Changes to a nanobody designed against a PdaC domain protein

The target was a deacetylase PdaC domain-containing protein from Flavobacteriaceae.

Target sequence: MNIKLAILIVILLAFGCKKKDELSYKPLSFKSEKCADCPKVIVDIFEFNDGNELAKVVNSALKKEVINQLIYDDEIKVSSIEEAISSFKNGYLELKKMYPDETLGWEADIKGSVLYENVDVLSIKLETYIFTGGAHGYSVTRLLNFDKKKNIALENWELFNDPEGFKHFAELKFKIQEDIPQNGTINSTGLMFENDEFYLPNNIGFTKNGLQLIYNQYEVASYADGPMSITLPYAEIRNYLAVEIK

Starting nanobody, numbered sequentially along the chain: QVQLVESGGGLVQAGGSLRLSCAASRRIPSDNPNAWFRQAPGKEREFVAKIGKFPGSTTYGDSVKGRFTISRDNAEYLVYLQMDSLKPEDTAVYYCAAALRPTDDVSVYLFHYWGQGTQVTVSS

The predicted pose of the binder on its target:
Amino acid sequence: MNIKLAILIVILLAFGCKKKDELSYKPLSFKSEKCADCPKVIVDIFEFNDGNELAKVVNSALKKEVINQLIYDDEIKVSSIEEAISSFKNGYLELKKMYPDETLGWEADIKGSVLYENVDVLSIKLETYIFTGGAHGYSVTRLLNFDKKKNIALENWELFNDPEGFKHFAELKFKIQEDIPQNGTINSTGLMFENDEFYLPNNIGFTKNGLQLIYNQYEVASYADGPMSITLPYAEIRNYLAVEIK
Amino acid sequence: QVQLVESGGGLVQAGGSLRLSCAASRRIPSDNPNAWFRQAPGKEREFVAKIGKFPGSTTYGDSVKGRFTISRDNAEYLVYLQMDSLKPEDTAVYYCAAALRPTDDVSVYLFHYWGQGTQVTVSS
């Protein structure tokens, strides 16, 4: 057997094994109609290849989240991203009709990416910017997590076998990072947690560097302070996780 | 669609007090501000008060500052406007409003959801 051919076969086998552990996907893009009085909407996400149960779960969850960020009137059933873009446009047109001289053009920019993947979990990041008037727009990050063995979407409470222990540990690390005295309350330096009590953010996801916790704009601080985040290394939190991470 | 319903309006003597309530048909995220506006006959709709998520996020119109207090009961999906030291100039239809998205502005065209209004009349 030729040594160059043997090396090529080994390389192909290694890539094949890696590909079986990772989902394949393709870009999926949507844009609003261009016109002088139309909102500018751009959705740049992806679609996992059909043919397995996890791909269906992930694609459905991603579509649902994009729809939820774009819809203007939640009484009108919206089942596609195209319909959600139309809903956003209709919201603009209603407001423009009401306030023709004061309504600024609406914008939405939604970008999806794979944040982390191993044999056990998949994390997806969705980054959204929406402008519907005022001095500035509104940005939000959504993190979606999936169990690749069970083929399910994971809620935040499903990430932990000891959620109270994790919350206590996360508070300790958050206070250190944000220069908050350990014997002070969480808002003692000017943050705005409800009831002056630490709570985990709405958005938690896996990264190569650890578990990322993201508080969006307005979640626990003013717009001017921006979003807040902390990444906790897996070595420090492994005992709290319900999902196996090495 | 979210429905907002005001109540608590009526006739009151100058110097008196009223408490307006606004009930939402479903939960509006606490990050989205709630506001009160008012409109007297022949005048444009005027901003009265706004409450956001945080305790320091209340804002008042200059004509009502120190006399009116906005508050929220998140458990009951209620927003209140306590109106004290009422003047004849406070006579108006009072509207409850809510924003679709988080905002720190008070411009009327940033509020998507509106109630039908409740009349407040202050006699001299």
């Amino acid at each position: 057997m030729n040594i160059k051919l043997a090396i090529l076969i080994v390389i192909l086998l290694a890539f094949g094994c890696k590909k079986k552990d990772e989902l394949s996907y393709k870009p999926l893009s949507f844009k609003s109609e261009k016109c002088a009085d139309c909102p500018k909407v751009i959705v740049d996400i992806f679609e996992f290849n059909d043919g397995n149960e996890l791909a269906k779960v992930v694609n459905s969850a991603l579509k649902k989240e994009v729809i939820n960020q774009l819809i203007y009137d939640d009484e009108i059933k919206v089942s596609s991203i195209e319909e959600a873009i139309s809903s956003f446009k209709n919201g603009y047109l209603e407001l423009k009709k009401m306030y023709p001289d004061e309504t600024l053009g609406w914008e939405a920019d939604i970008k999806g990416s794979v944040l982390y993947e191993n044999v056990d979990v998949l994390s997806i990041k969705l980054e959204t910017y929406i402008f519907t008037g005022g001095a500035h727009g509104y940005s939000v990050t959504r993190l979606l997590n999936f169990d690749k063995k069970k083929n399910i979407a994971l809620e935040n409470w499903e990430l932990f076998n000891d959620p109270e222990g994790f919350k206590h540990f996360a508070e300790l690390k958050f206070k250190i990072q944000e220069d908050i005295p350990q014997n002070g309350t969480i808002n003692s330096t000017g943050l705005m947690f409800e009831n002056d009590e630490f709570y985990l953010p709405n958005n938690i996801g896996f990264t190569k560097n650890g578990l990322q916790l993201i508080y969006n704009q307005y979640e626990v601080a003013s717009y001017a302070d921006g979003p807040m985040s902390i990444t906790l290394p897996y070595a420090e939190i492994r005992n709290y996780l319900a999902v196996e991470i090495k | 669609q979210v429905q907002l319903v005001e109540s608590g309006g009526g006739l009151v003597q100058a110097g008196g007090s009223l408490r307006l309530s606004c009930a939402a048909s479903r939960r509006i995220p606490s990050d989205n501000p709630n506001a009160w506006f008012r409109q007297a006959p022949g005048k444009e709709r005027e901003f009265v008060a706004k409450i956001g998520k945080f305790p320091g996020s209340t804002t008042y119109g200059d004509s009502v500052k120190g006399r009116f207090t906005i508050s929220r009961d998140n458990a009951e999906y209620l927003v209140y406007l306590q109106m004290d030291s009422l003047k004849p100039e406070d006579t108006a239809v009072y509207y409850c409003a809510a924003a679709l998205r988080p905002t720190d502005d008070v411009s009327v065209y940033l509020f998507h959801y509106w109630g039908q209004g409740t009349q407040v009349t202050v006699s001299s």

Every structure and outcome described here was a computed prediction, and none was measured in a laboratory.

Round 1. Following D105→N and L110→V, both in the binder's CDR3, the complex was predicted to be less stable. The first change removed a negative charge, and the second replaced leucine with a shorter, β-branched side chain. Neither the starting design nor the variant could be placed reliably on the target, so no contacts were available to explain the decline. The starting design remained the parent, the best design so far and the basis for the next round.

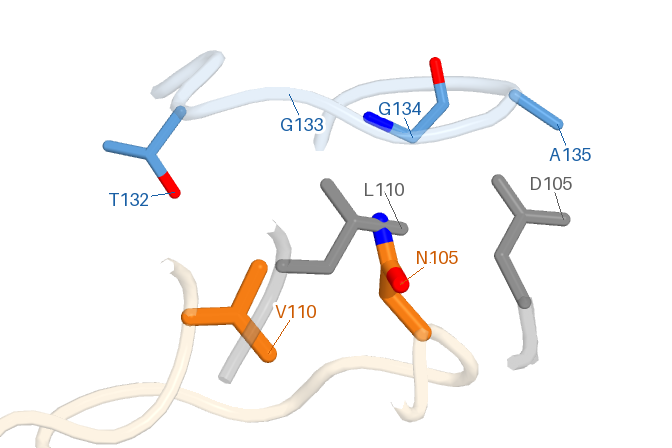
Binder changes L110→V and D105→N near target T132, G133, G134 and A135, with old side chains in gray, new ones in orange and target residues in blue. In every panel, a dashed line is a polar contact in that particular model; the description keeps to bonds found in a majority of the models.

Round 2. In the computational screen, D31→G in CDR1 together with D104→P in CDR3 was predicted to weaken binding. Each removed a carboxylate from the binder, with glycine allowing the backbone more freedom and proline restricting it. The position of the nanobody on the target was still uncertain, and the loss could not be traced to either change. Both were discarded.

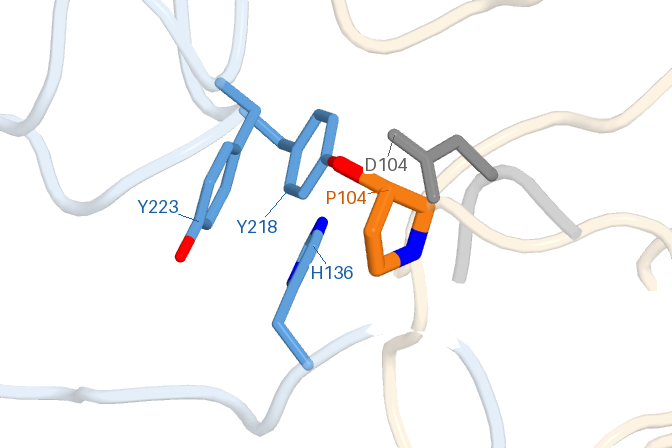
Binder change D104→P with target H136, Y218 and Y223.

Round 3. The next pair, S107→R and H112→F in CDR3, was predicted to enhance binding. A well-defined binding mode appeared for the first time. Binder R107 rested against target G134, while binder F112 lay against target Y72 and the helical residues G91, L95 and M98. That patch was largely nonpolar, and glycine leaves room for a ring to approach a helix closely, so phenylalanine plausibly suited it better than the more polar histidine. The two changes were not tested separately, however, and both passed into the new parent.

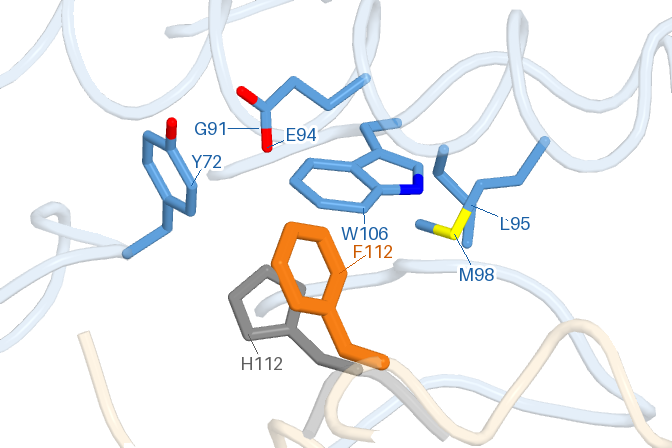
Binder change H112→F with target Y72, G91, E94, L95, M98 and W106.

Round 4. The CDR3 double mutant R107→Y and F111→V was classed as strongly affinity-reducing in the predictions. In the parent, binder R107 had lain against target G134, and binder F111 had only grazed target Y99. The variant no longer settled into a dependable position. Those modest contacts hardly explained so large a loss. The arginine's charge may have mattered, or the phenylalanine may have supported the loop's own shape, but the round could not distinguish these possibilities. The parent was kept.

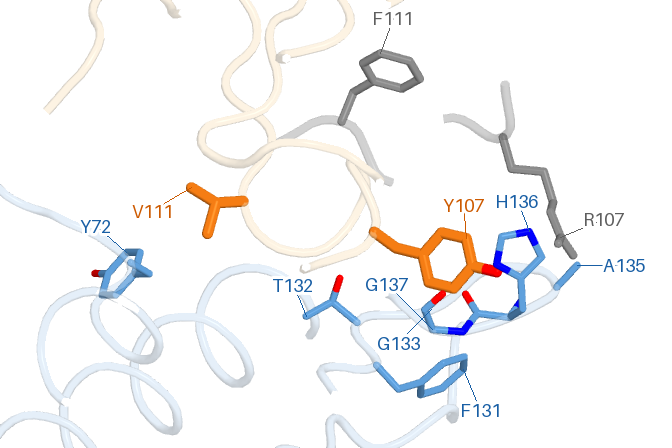
Binder changes R107→Y and F111→V, overlaid on the parent's pose, with target residues including Y72, T132, G133, A135 and H136.

Round 5. The variant carrying D104→W and F111→W, again in CDR3, showed greatly reduced binding in the model. Binder D104 had been in contact with target Y218, and binder F111 had sat at the fringe of target Y99. With two tryptophans in their place, the binding mode became uncertain. The bulky indole rings may have crowded the loop, and the loss of the aspartate's polar group may also have counted. Neither change was retained.

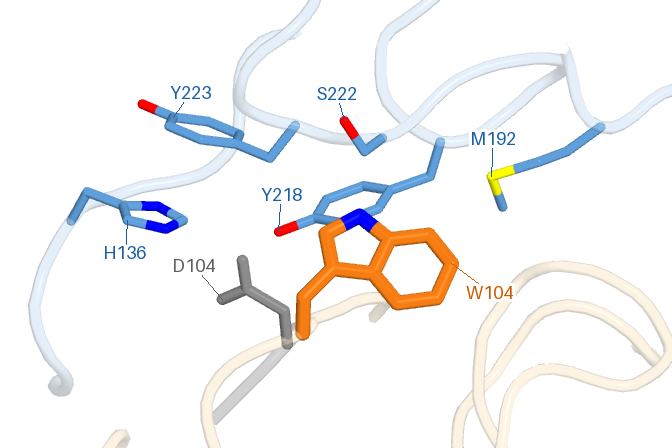
Binder change D104→W, overlaid on the parent's pose, with target H136, M192, Y218, S222 and Y223.

Round 6. Following the single CDR3 change V108→F, the modelled complex was much more stable. Like valine, the phenylalanine lay against target Y99 and hydrogen-bonded to it through its own backbone. An aromatic ring offers a broader, flatter face to a tyrosine, which probably improved the fit. The interface also shifted elsewhere. Binder R26 gained a salt bridge with target D73, binder L100 reached target G91, and binder R101 formed a hydrogen bond to the backbone of target I71. In exchange, binder F54, R101 and P102 drew away from target M192, I130 and Y218, respectively. This variant became the parent.

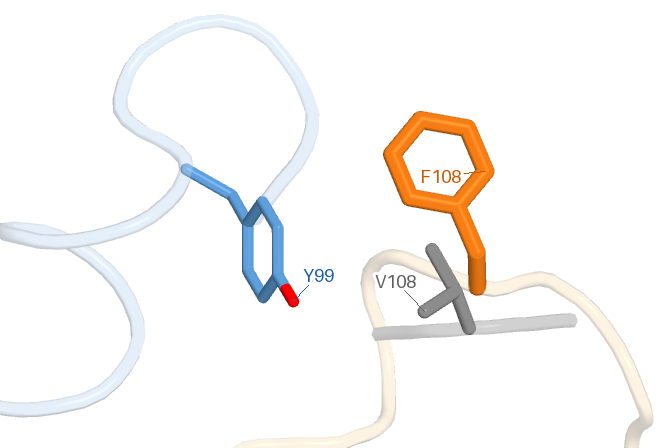
Binder change V108→F beside target Y99.

Round 7. F108→L, at the same CDR3 position, was predicted to weaken binding sharply. Leucine preserved both the backbone hydrogen bond and the contact with target Y99, so the local contacts did not account for the difference. Farther off, binder L100 left target G91, and binder R101 lost its hold on target I71 and W106. Binder F54 and P102 returned to target M192 and Y218, and binder Y109 met target G133. Since valine and leucine both fared far worse than phenylalanine, the site appeared to favor an aromatic ring over aliphatic bulk. F108 stayed.

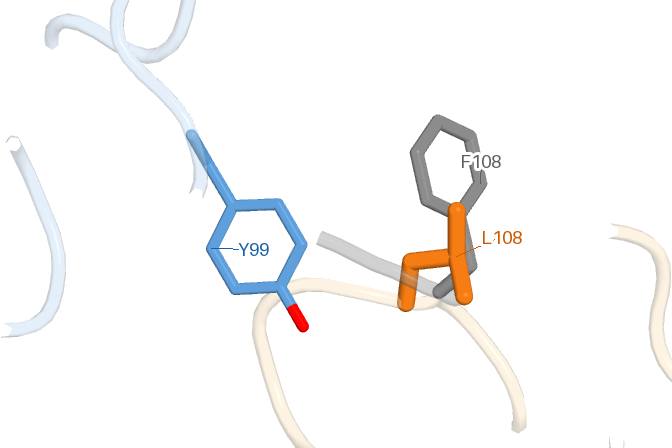
Binder change F108→L beside target Y99.

Round 8. For S30→N in CDR1 with P55→N in CDR2, the prediction was enhanced binding. Binder S30 had made no lasting contact, whereas N30 hydrogen-bonded to the backbone of target I71. Binder P55 had rested on target E194, whereas N55 lay against target M192 and hydrogen-bonded to the backbones of target M192, Y218 and E219. An asparagine amide can both donate and accept hydrogen bonds, which suits exposed loop backbone, although neither change could be credited alone.

In the same round, the binder's framework residue R72 gained a salt bridge with target E194, and binder R101 and P102 regained target I130 and Y218. Binder L100 left target Y72 and G91, and the bond from binder R101 to target I71 disappeared, which suggested that these contacts were dispensable. Both asparagines were carried forward.

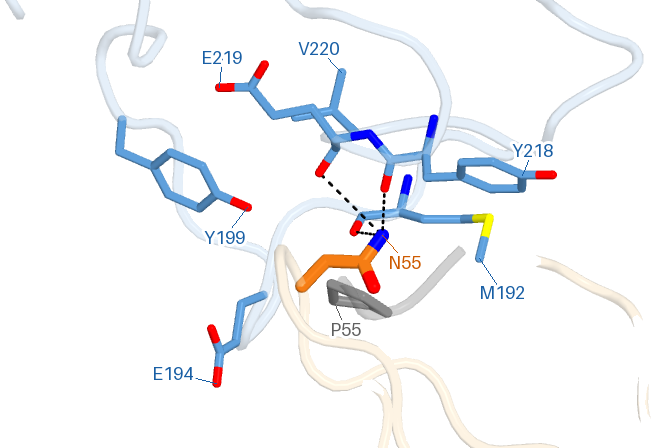
Binder change P55→N with target M192, E194, Y199, Y218, E219 and V220.

Round 9. The CDR2 mutant G52→A was classed as roughly affinity-neutral by computation. Neither glycine nor alanine made a persistent contact with the target, so the added methyl group apparently had little to gain or disturb. A hydrogen bond from the backbone of binder D104 to target Y218 was lost without evident cost. The parent kept its glycine.

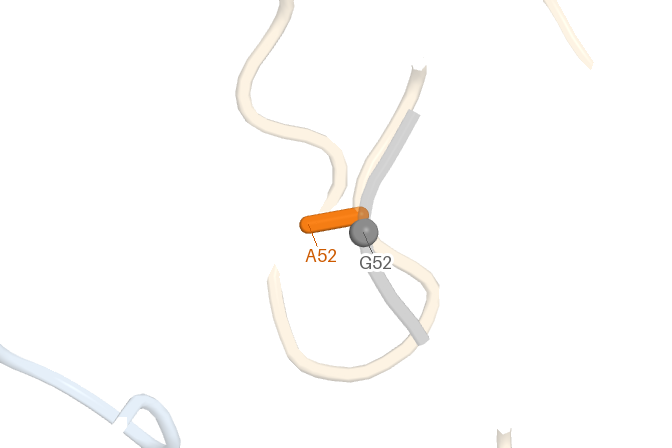
Binder change G52→A, with no target residue near enough to be drawn.

Round 10. The variant with R26→G in CDR1 and D104→L in CDR3 showed far weaker predicted binding. In the parent, binder R26 had lain against target E75 and formed a salt bridge with it. Binder D104 had hydrogen-bonded to target H136 and held target Y218 through both packing and a backbone hydrogen bond. Glycine could not form the salt bridge, nor could a leucine side chain bond to the histidine, and the variant had no reliable placement. Either loss might have been responsible, and both changes were dropped.

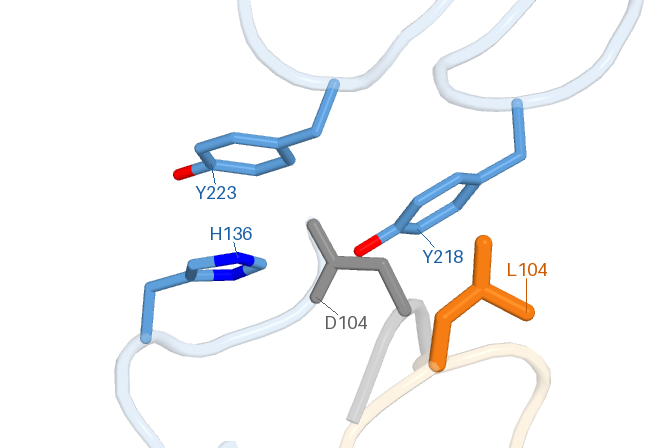
Binder change D104→L, overlaid on the parent's pose, with target H136, Y218 and Y223.

Round 11. Following L110→V alone in CDR3, the complex was predicted to be far less stable. Binder L110 had lain across target G133 and G134, where the absence of side chains left the backbone open to close packing. With valine, the binding mode was no longer well defined. Valine is also hydrophobic, but it is shorter and branches nearer the main chain, so it probably could not cover the same surface. The same change had been part of the unfavorable pair in round 1. Leucine was retained.

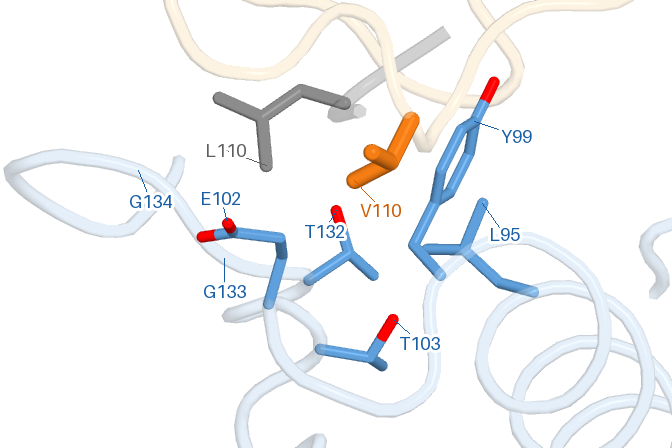
Binder change L110→V, overlaid on the parent's pose, with target residues including L95, Y99, T132, G133 and G134.

Round 12. In the screen, the CDR3 changes Y109→R and Y113→N were predicted to weaken binding severely. Binder Y109 had rested on target Y99 and E102, and binder Y113 had hydrogen-bonded to the backbone of target Y72. The variant could not be positioned with confidence. Arginine might in principle have paired with the glutamate, and asparagine can form hydrogen bonds, but neither reproduces the shape of a tyrosine. At least one of the two rings therefore seemed important, and both stayed in the parent.

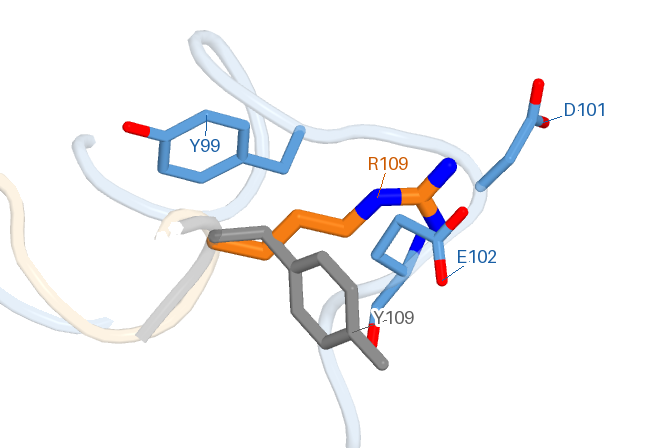
Binder change Y109→R, overlaid on the parent's pose, with target Y99, D101 and E102.

Round 13. P33→D and N34→M were examined together in CDR1, and the prediction was essentially no effect on binding. Neither binder position engaged the target consistently, before or after. That distance from the interface probably explained why a new charge and a longer nonpolar side chain were tolerated. With no clear gain, the pair was not adopted.

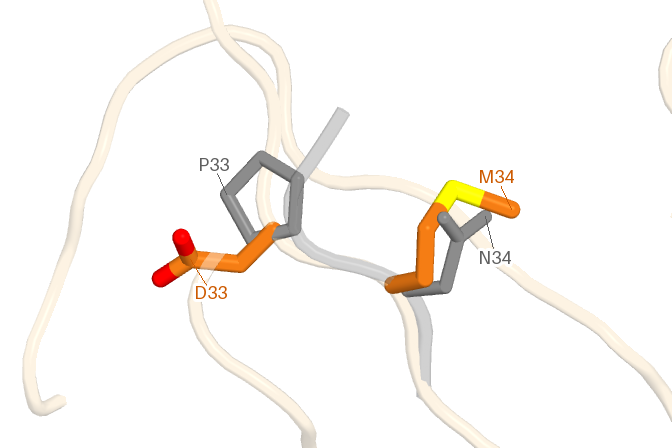
Binder changes P33→D and N34→M, with no target residue near enough to be drawn.

Round 14. The mutant combining N32→G in CDR1 with A99→T in CDR3 was classed as affinity-enhancing in the predictions. Neither the old nor the new residues made sustained contact with the target, but binder R27 acquired a salt bridge with target D74. The effect was presumably indirect, perhaps an adjustment of the loops that brought the arginine toward the target's acidic stretch. The two changes could not be separated, and both entered the parent.

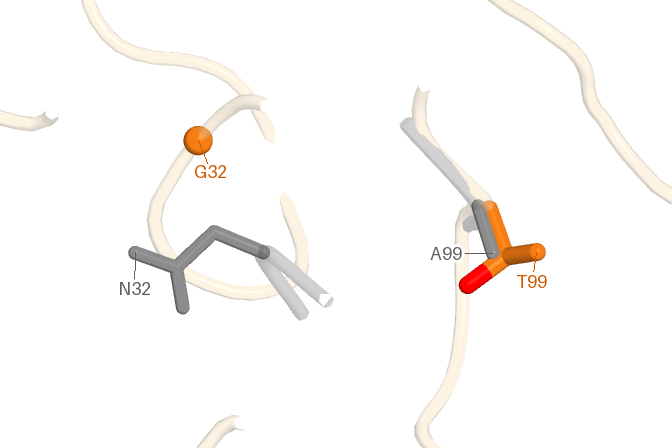
Binder changes N32→G and A99→T, with no target residue near enough to be drawn.

Round 15. The variant with only D104→L in CDR3 showed greatly reduced binding in the model. The parent's aspartate had hydrogen-bonded to target H136, lain against target Y218 and bonded to that tyrosine through its backbone. With leucine, no dependable binding mode remained. This change was thus damaging by itself, which left the cost of R26→G in round 10 unknown. Proline and tryptophan at this position had also appeared only in poorer variants, consistent with a need for a small hydrogen-bond acceptor. The aspartate was kept.

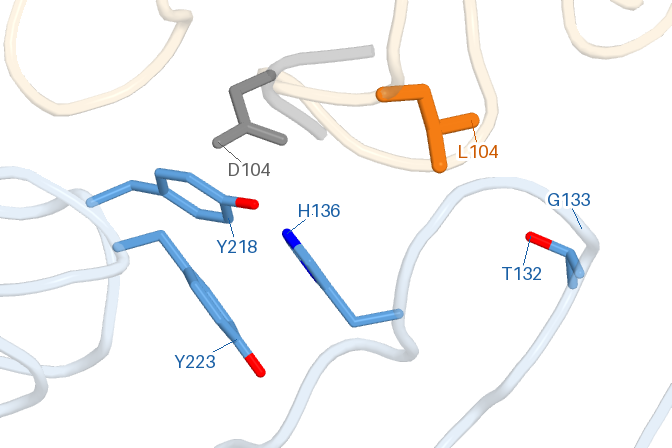
Binder change D104→L, overlaid on the parent's pose, with target T132, G133, H136, Y218 and Y223.

The best design overall came from round 14 and carried S30→N, N32→G, P55→N, A99→T, S107→R, V108→F and H112→F. It was predicted to bind far better than the starting nanobody, and its interface was modelled with confidence.

Final sequence: QVQLVESGGGLVQAGGSLRLSCAASRRIPNDGPNAWFRQAPGKEREFVAKIGKFNGSTTYGDSVKGRFTISRDNAEYLVYLQMDSLKPEDTAVYYCAATLRPTDDVRFYLFFYWGQGTQVTVSS

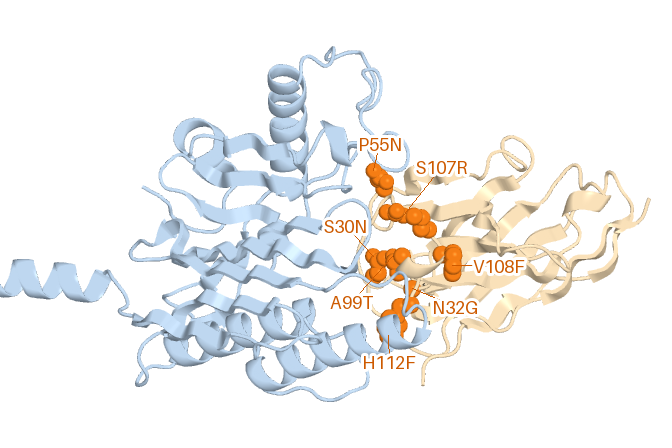
The whole final complex, with the target in pale blue, the binder in pale orange and the side chains that differed from the start as orange spheres.

Taken together, the predictions favored a CDR3 that presented aromatic and other nonpolar side chains to the target's helix and nearby loops. The clearest preferences were for phenylalanine at binder position 108, against target Y99, and leucine at 110, across target G133 and G134. Binder F112 covered target Y72, G91, E94, L95 and M98, with binder Y109 and Y113 holding neighboring sites, although these three were tested only in paired changes.

Around that core, the predictions favored matched polar groups. Aspartate at binder position 104, facing target H136 and Y218, was the best supported. The final model also paired binder N55 with the backbone of target M192 and Y218, binder R26 and R27 with the acidic target stretch D73 to E75, and binder R72 with target E194. The changes to avoid, on these predictions, were valine or leucine at binder position 108, valine at 110 and a nonpolar side chain at 104. Replacing F111 or the two tyrosines also looked risky, whereas binder positions 33, 34 and 52 tolerated the substitutions tried but gained nothing from them.